# Shaping a minibinder against a DUF2255 family protein

The target is a DUF2255 family protein from Micrococcales.

Target sequence: MIAWTPDELRQLKRAGEVRVAGRRADGTSRTPVIVWHVVVDGNLYLRSVKGPEGQWYKGVARYFEGFLAWGDQTRPVTYTLDPTHDAAIDAAYAAKYGTGSATRAITNAVSKQTTLRVDPREVNGPPLDRLGNSRASTTDNAGHG

The binder is a helical miniprotein of 67 residues.

Starting sequence: MSKGMNIYEKYLMEEMKRAVKEEDREAAYEIMKYVKKNSSPEVTKQFKDLLFELNPNMFLYVMSKVE

Backbone model:
């Protein structure tokens, strides 16, 4: 797994929001959605405020890969369900949003079903498979992966 | 559907639905700010519930700013 660089972490800490997308079977990005994020101990975390029923989360959960954007930067990422730091993540949301309805909504049991750690992924030069050779769209007939 | 949205609040509810449909989070913020200040807690909850159901990410944006 690749870590966020110190510069990226500083930018992500300053950003009020990020844009989040899962990928499609062919490797292209789904429609990005503005999502609130927190950085805890050098790691980037997201939650769906609707939990598993959130539309952007469903898109992410198809492959747990996608794209994260902040400012004018876009980076390919992986998403990992990581429920092991929820108390620290709750505190980070409270520090960012205060103690009102948004914090209550993103720190409840439903939201915690979707705690995702976001990590950068390398996409080495233009490999043949990056530009639409998502083998899932052609070679995964009948829904097998 | 509790009793008690007045005519202006019903108008604002339709404006909120439009703001959500059009992805106009600043309009949604202004409506929520007005309602939180001027309407009952019960009416305010109806607006919050609508926003959460129709556009949860907009709900986060709006509520973090009005609260």
């Amino acid at each position: 797994m690749i870590a966020w660089t110190p510069d990226e972490l500083r930018q992500l800490k300053r950003a009020g929001e990020v844009r989040v997308a899962g990928r499609r079977a062919d490797g292209t990005s789904r429609t990005p959605v503005i999502v609130w994020h927190v950085v805890v101990d050098g790691n980037l975390y997201l939650r769906s405020v609707k939990g598993p029923e959130g539309q952007w989360y469903k898109g992410v959960a198809r492959y747990f890969e996608g794209f994260l954007a902040w400012g004018d930067q876009t980076r390919p990422v992986t998403y990992t369900l990581d429920p092991t730091h929820d108390a620290a993540i709750d505190a980070a949301y409270a520090a960012k949003y205060g103690t009102g309805s948004a914090t209550r909504a993103i720190t409840n049991a439903v939201s915690k079903q979707t705690t995702l750690r976001v990590d950068p992924r390398e996409v080495n030069g233009p490999p043949l498979d990056r530009l639409g050779n998502s083998r899932a769209s052609t070679t995964d007939n009948a829904g097998h992966g | 559907m509790s009793k008690g949205m007045n005519i202006y609040e019903k108008y604002l509810m339709e404006e909120m639905k439009r703001a959500v449909k059009e992805e106009d989070r600043e309009a949604a913020y202004e409506i929520m700010k007005y309602v939180k200040k001027n309407s009952s807690p019960e009416v305010t909850k109806q607006f919050k519930d609508l926003l959460f159901e129709l556009n949860p990410n907009m709900f986060l944006y709006v509520m973090s700013k009005v609260e």

The target site combines aromatic residues (Trp36, Trp56, Tyr97), aliphatic ones (including Val33, Ile34, Val49, Ala102, Ala105 and Ile106) and polar ones (Glu17, Lys50, Ser101). Every structure here is predicted, and every binding outcome is inferred from those structures without measurement.

Each mutant is compared with the parent sequence, meaning the best design so far. All mutations are in the binder, which starts without a reliable pose on the target.

## The binder's helices

Q: What comes of histidine in place of Arg25, glutamine in place of Phe59 and phenylalanine in place of Ser64?

A: This mutant is disfavored by the calculation. Neither it nor the parent sequence docks reliably, so contacts cannot explain the effect of these changes to helices 2 and 4.

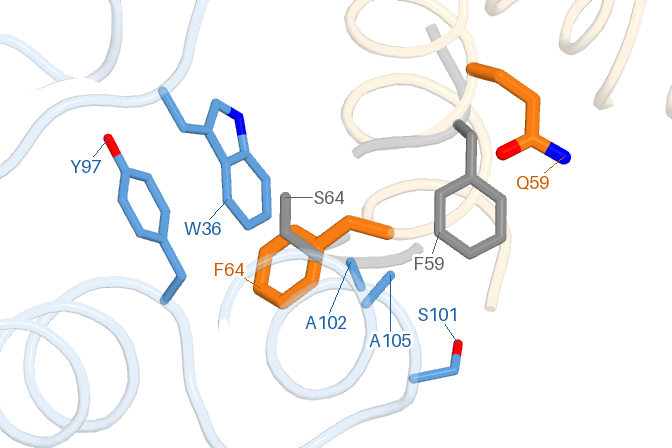
Phenylalanine in place of Ser64 and glutamine in place of Phe59 near target Trp36, Tyr97 and Ala105, with old side chains gray, new ones orange and target residues blue. In every panel, a dashed line is a polar contact in that particular model; the description keeps to bonds found in a majority of the models.

Q: What about lysine in place of Arg18, aspartate in place of Glu53 and glycine in place of Pro56?

A: The trio is predicted to boost binding greatly and becomes the parent sequence. A defined pose appears, with Asp53 in helix 3 hydrogen-bonding through its backbone to target Lys50. Gly56 in helix 4 grazes target Val49 and Lys50, while Lys18 in helix 1 has no lasting contact. Flexible glycine may let the helices settle onto the site, but no mutation is tested alone.

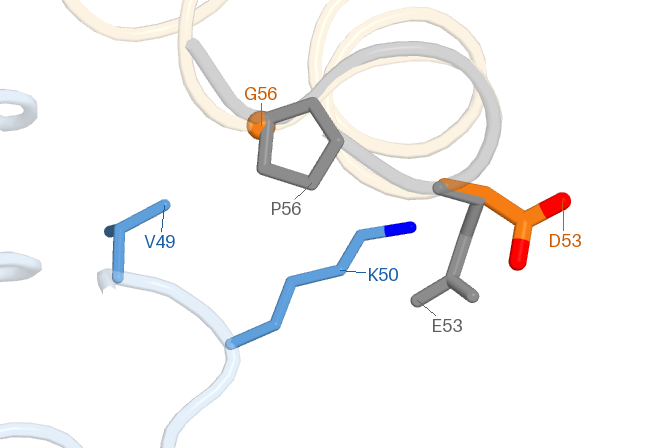
Glycine in place of Pro56 and aspartate in place of Glu53, beside target Val49 and Lys50.

Q: How does the binder fare with tyrosine in place of Phe52 and histidine in place of Ser64?

A: The calculation favors this pair, and both carry forward. In helix 3, Tyr52 still rests against target Val49 and Lys50 and adds a hydrogen bond to the Val49 backbone, presumably through its hydroxyl. In helix 4, His64 keeps serine's contact with target Trp36, reaches target Tyr97 and hydrogen-bonds to its backbone. Both new rings combine packing with a polar group, so either could contribute.

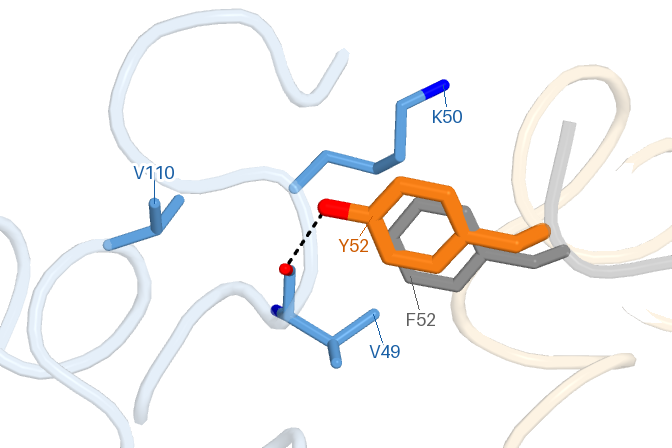
Tyrosine in place of Phe52, with target Val49, Lys50 and Val110.

## The start of helix 4 and the target's tryptophans

Q: What happens with aspartate in place of Asn57 and arginine in place of His64?

A: Binding is predicted to diminish sharply. Position 57 trades its hydrogen bond to the target's Ile34 backbone for one to target Trp56. Arg64 still lies against target Trp36 and Tyr97 but loses the bond to the latter's backbone, and binder Tyr52 loses its backbone bond to target Lys50. These losses plausibly outweigh the gain.

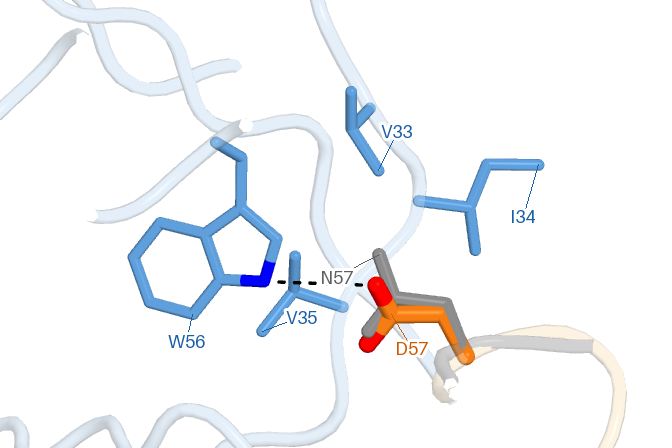
Aspartate in place of Asn57, near target Val33, Ile34 and Trp56.

Q: And isoleucine in place of both Asn57 and Leu60, with tryptophan in place of His64?

A: The calculation strongly disfavors them. Ile57 meets target Val33 and Trp56 but gives up the Ile34 hydrogen bond, Ile60 loses target Ile106, and Trp64 packs without bonding to the target's Tyr97 backbone. A new hydrogen bond from binder Lys48 to target Ser101 apparently cannot compensate.

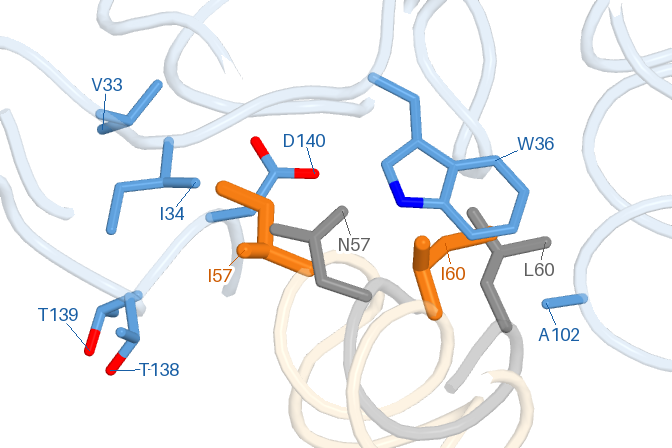
Isoleucine in place of Leu60 and Asn57, with target Val33, Ile34, Trp36 and Ala102.

Q: What follows from histidine in place of Asn38, serine in place of Asn55 and proline in place of Asn57?

A: This mutant is favored by the calculation and becomes the parent sequence. Pro57 exchanges the hydrogen bond to target Ile34 for packing against target Val33 and Trp56, and binder Phe59 gains contact with target Val49. His38 in helix 2 and Ser55 in a loop make no steady contact. Proline often suits a helix's first turn and may fit this nonpolar patch, though its contribution is not isolated.

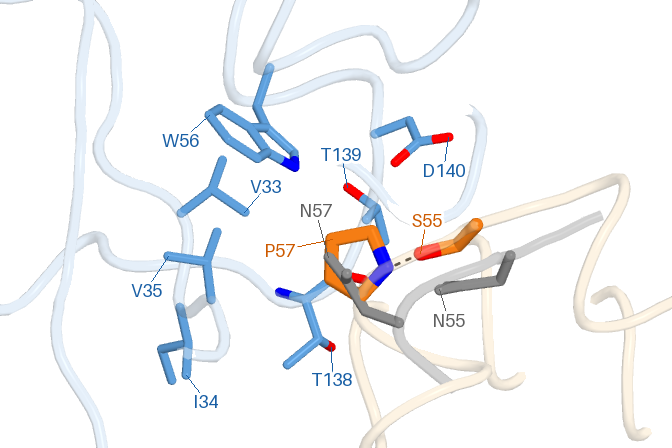
Proline in place of Asn57 and serine in place of Asn55, with target Val33, Ile34 and Trp56.

Q: What does arginine in place of both Pro57 and Leu60 do?

A: It is predicted to diminish binding greatly, and no reliable pose remains. In the parent sequence, Pro57 touches target Val33 and Trp56, while Leu60 nestles among target Trp36, Val49, Ala102 and Ile106. Long, charged side chains probably fit poorly against these hydrophobic surfaces.

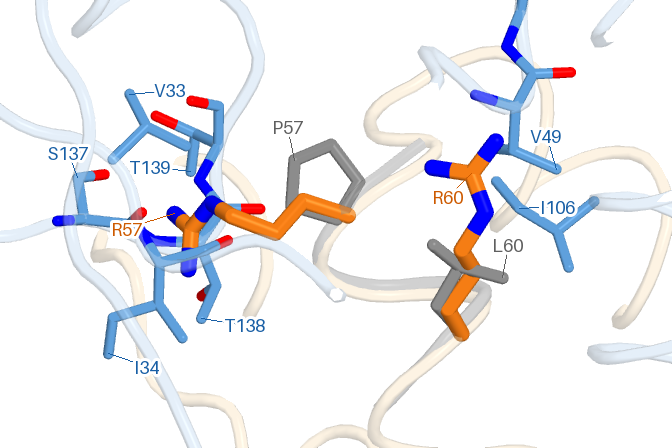
Arginine in place of Leu60 and Pro57, overlaid on the parent pose near target Val33, Val49 and Ile106.

## Along helix 4

Q: How about leucine in place of Lys48, glutamate in place of Gly56 and methionine in place of Leu60?

A: The combination is disfavored by the calculation. Glu56 adds hydrogen bonds to target Ser48, Trp56 and the Lys50 backbone, Met60 keeps leucine's partners, and binder Met63 settles onto target Ser101 and Ala102. However, binder Pro57 loses target Trp56, binder Phe59 loses target Ala105, and position 48 no longer brushes target Ser101. Helix 4 may shift, but the contacts do not clearly explain the result.

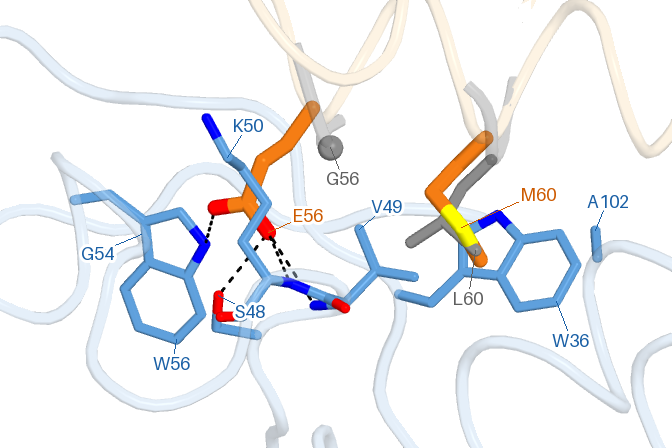
Methionine in place of Leu60 and glutamate in place of Gly56, with target Trp36, Ser48, Lys50 and Trp56.

Q: What is the effect of valine in place of Leu60 and histidine in place of Glu67?

A: Predicted binding diminishes steeply, and the pose becomes uncertain. Valine may be too short to fill leucine's hydrophobic pocket. The mutant also replaces the terminal glutamate that hydrogen-bonds to target Ser101, so either change could be responsible.

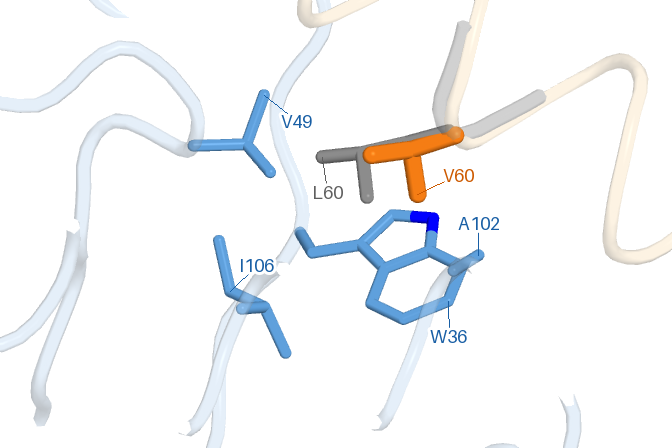
Valine in place of Leu60, overlaid on the parent pose among target Trp36, Val49, Ala102 and Ile106.

Q: What comes of glutamine in place of Glu23, tyrosine in place of Pro57 and tryptophan in place of Phe59?

A: They are strongly disfavored by the calculation. Tyr57 leaves target Val33 and Trp56 for Glu17, Ile34 and Trp36, hydrogen-bonding to that glutamate. Trp59 keeps phenylalanine's partners and adds target Ala102, while loop position 23 stays unengaged. The larger rings may disturb the seating of helix 4 despite their new contacts.

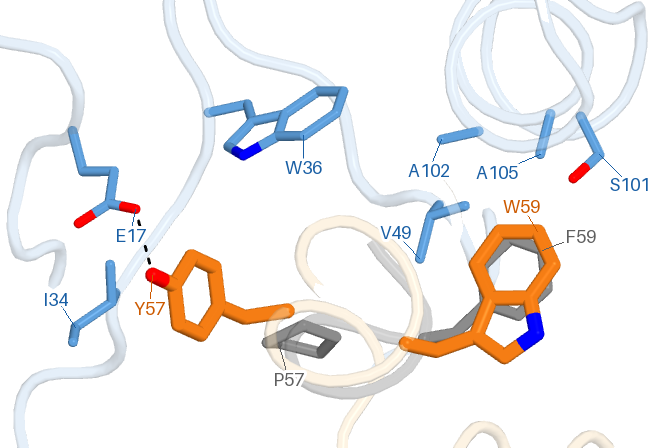
Tyrosine in place of Pro57 and tryptophan in place of Phe59, near target Glu17, Trp36, Val49 and Ala105.

Q: And asparagine in place of Ser55, phenylalanine in place of Tyr61 and arginine in place of His64?

A: These mutations are predicted to diminish binding greatly, leaving no dependable pose. In the parent sequence, Ser55 has no steady partner and Tyr61 only skims target Glu17. Losing His64, with its bond to the target's Tyr97 backbone, is therefore a likely but unproven cause.

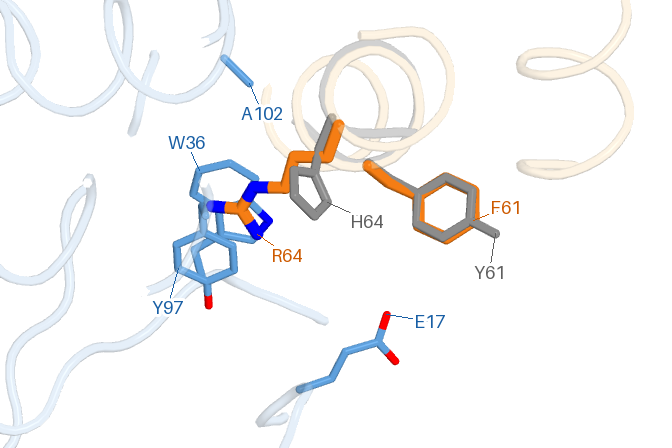
Arginine in place of His64 and phenylalanine in place of Tyr61, overlaid on the parent pose near target Glu17, Trp36 and Tyr97.

Q: What does leucine in place of both Met58 and Met63 do?

A: Predicted binding is essentially unchanged, and the parent sequence stays. With either side chain, position 58 has no lasting contact and position 63 only brushes target Ser101 and Ala102. Such peripheral positions seem to tolerate conservative hydrophobic swaps.

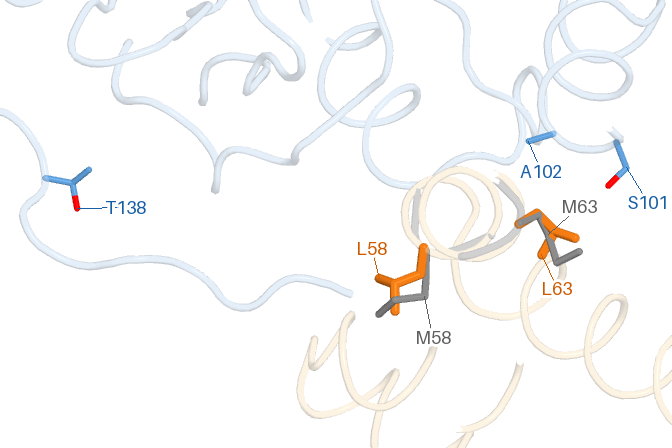
Leucine in place of Met63 and Met58, with target Ser101 and Ala102.

## Helices 3 and 4 and their neighboring loops

Q: What happens with phenylalanine in place of Tyr52, alanine in place of Asp53 and lysine in place of His64?

A: The calculation strongly disfavors this mutant and cannot place it reliably. Phenylalanine lacks the hydroxyl to bond with the target's Val49 backbone, and lysine lacks the ring that lies against target Trp36 and Tyr97. Asp53 bonds to target Lys50 through its backbone, which alanine retains, so its role is less clear.

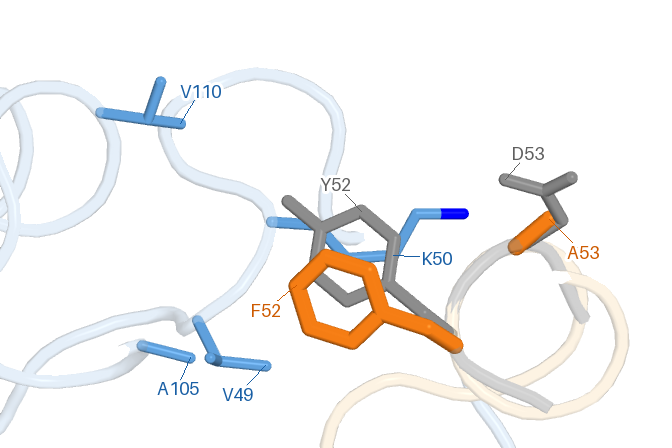
Phenylalanine in place of Tyr52 and alanine in place of Asp53, overlaid on the parent pose beside target Val49 and Lys50.

Q: How about glutamate in place of Asp53, arginine in place of Leu54 and isoleucine in place of Leu60?

A: Together they are predicted to diminish binding. Glu53 keeps the backbone bond to target Lys50, position 54 remains unengaged, and Ile60 here retains all of leucine's partners. Yet binder His64 loses its hydrogen bond to target Tyr97, perhaps because the mutations nudge helix 4.

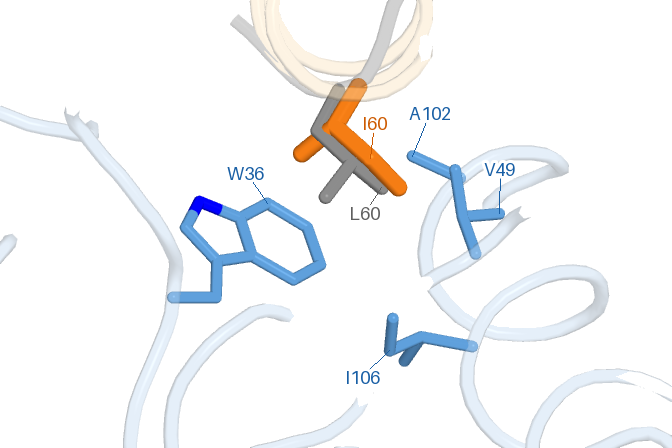
Isoleucine in place of Leu60, among target Trp36, Val49, Ala102 and Ile106.

Q: What follows from asparagine in place of both His38 and Pro57, with lysine in place of His64?

A: This set is heavily disfavored by the calculation. Asn57 regains the bond to the target's Ile34 backbone and touches target Thr139 and Asp140, while the backbone of binder Glu23 bonds to target Thr138. Position 38 stays unengaged. The losses probably matter more: proline's packing disappears, Lys64 misses the bond to target Tyr97, and binder Phe59 leaves target Val49 and Ala105.

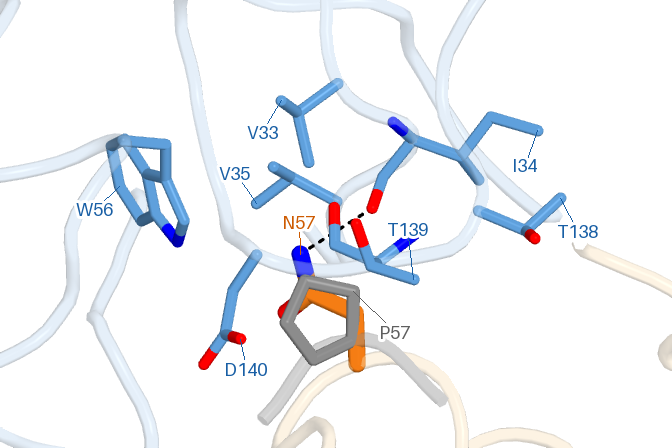
Asparagine in place of Pro57, with target Ile34, Trp56, Thr139 and Asp140.

Q: And asparagine in place of Glu23, lysine in place of Ser55 and valine in place of Phe59?

A: Binding is predicted to diminish sharply, with no trustworthy pose. Neither loop residue steadily touches the target in the parent sequence, whereas Phe59 spans target Val49 and Ala105. Valine may be too small for that role, though loop effects cannot be excluded.

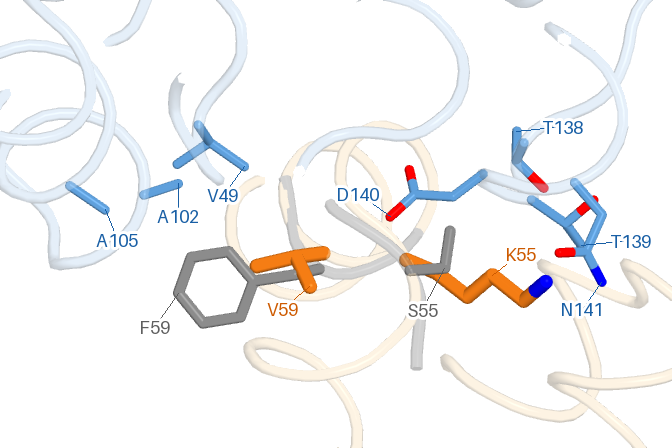
Valine in place of Phe59 and lysine in place of Ser55, overlaid on the parent pose with target Val49, Ala102 and Ala105.

Q: What does methionine in place of both Leu60 and Glu67 do?

A: The calculation strongly disfavors the pair. Met60 touches the same target residues as leucine, but Met67 loses glutamate's hydrogen bonds to the side chain and backbone of target Ser101. That loss is the most visible explanation, although methionine may also fit less well at position 60.

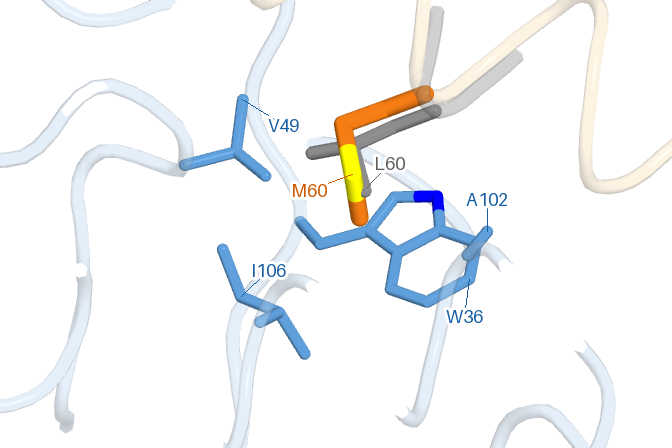
Methionine in place of Leu60, among target Trp36, Val49, Ala102 and Ile106.

## The whole interface

The best design is the mutant that introduces His38, Ser55 and Pro57, inheriting Lys18, Tyr52, Asp53, Gly56 and His64. The calculation strongly favors it over the start and models its interface with confidence.

Final sequence: MSKGMNIYEKYLMEEMKKAVKEEDREAAYEIMKYVKKHSSPEVTKQFKDLLYDLSGPMFLYVMHKVE

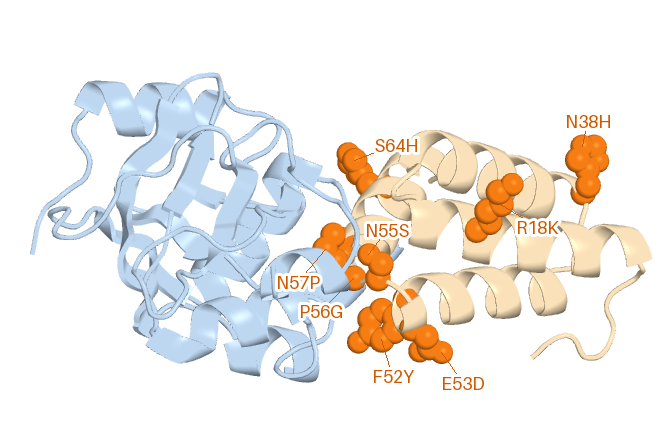
The final complex, with the target pale blue, the binder pale orange and side chains that differ from the start as orange spheres.

The predictions favor a hydrophobic face on binder helix 4: compact Pro57 against target Val33 and Trp56, aromatic Phe59 across target Val49 and Ala105, and Leu60 among target Trp36, Val49, Ala102 and Ile106.

Around that face, they favor polar groups that reach the target's backbone: binder Tyr52 to Val49, binder His64 to Tyr97, and binder Glu67 to Ser101. The backbone of binder Asp53 bonds to target Lys50, and binder Arg25 forms a salt bridge with target Glu17.

Because every mutant combines mutations, rules for single positions remain inferences. The predictions favor avoiding arginine on the hydrophobic face, bulkier rings at binder positions 57 and 59, valine at 59, and the tested replacements for Leu60, His64 and Glu67. They also favor preserving this packing and hydrogen bonding over gaining new contacts at its expense.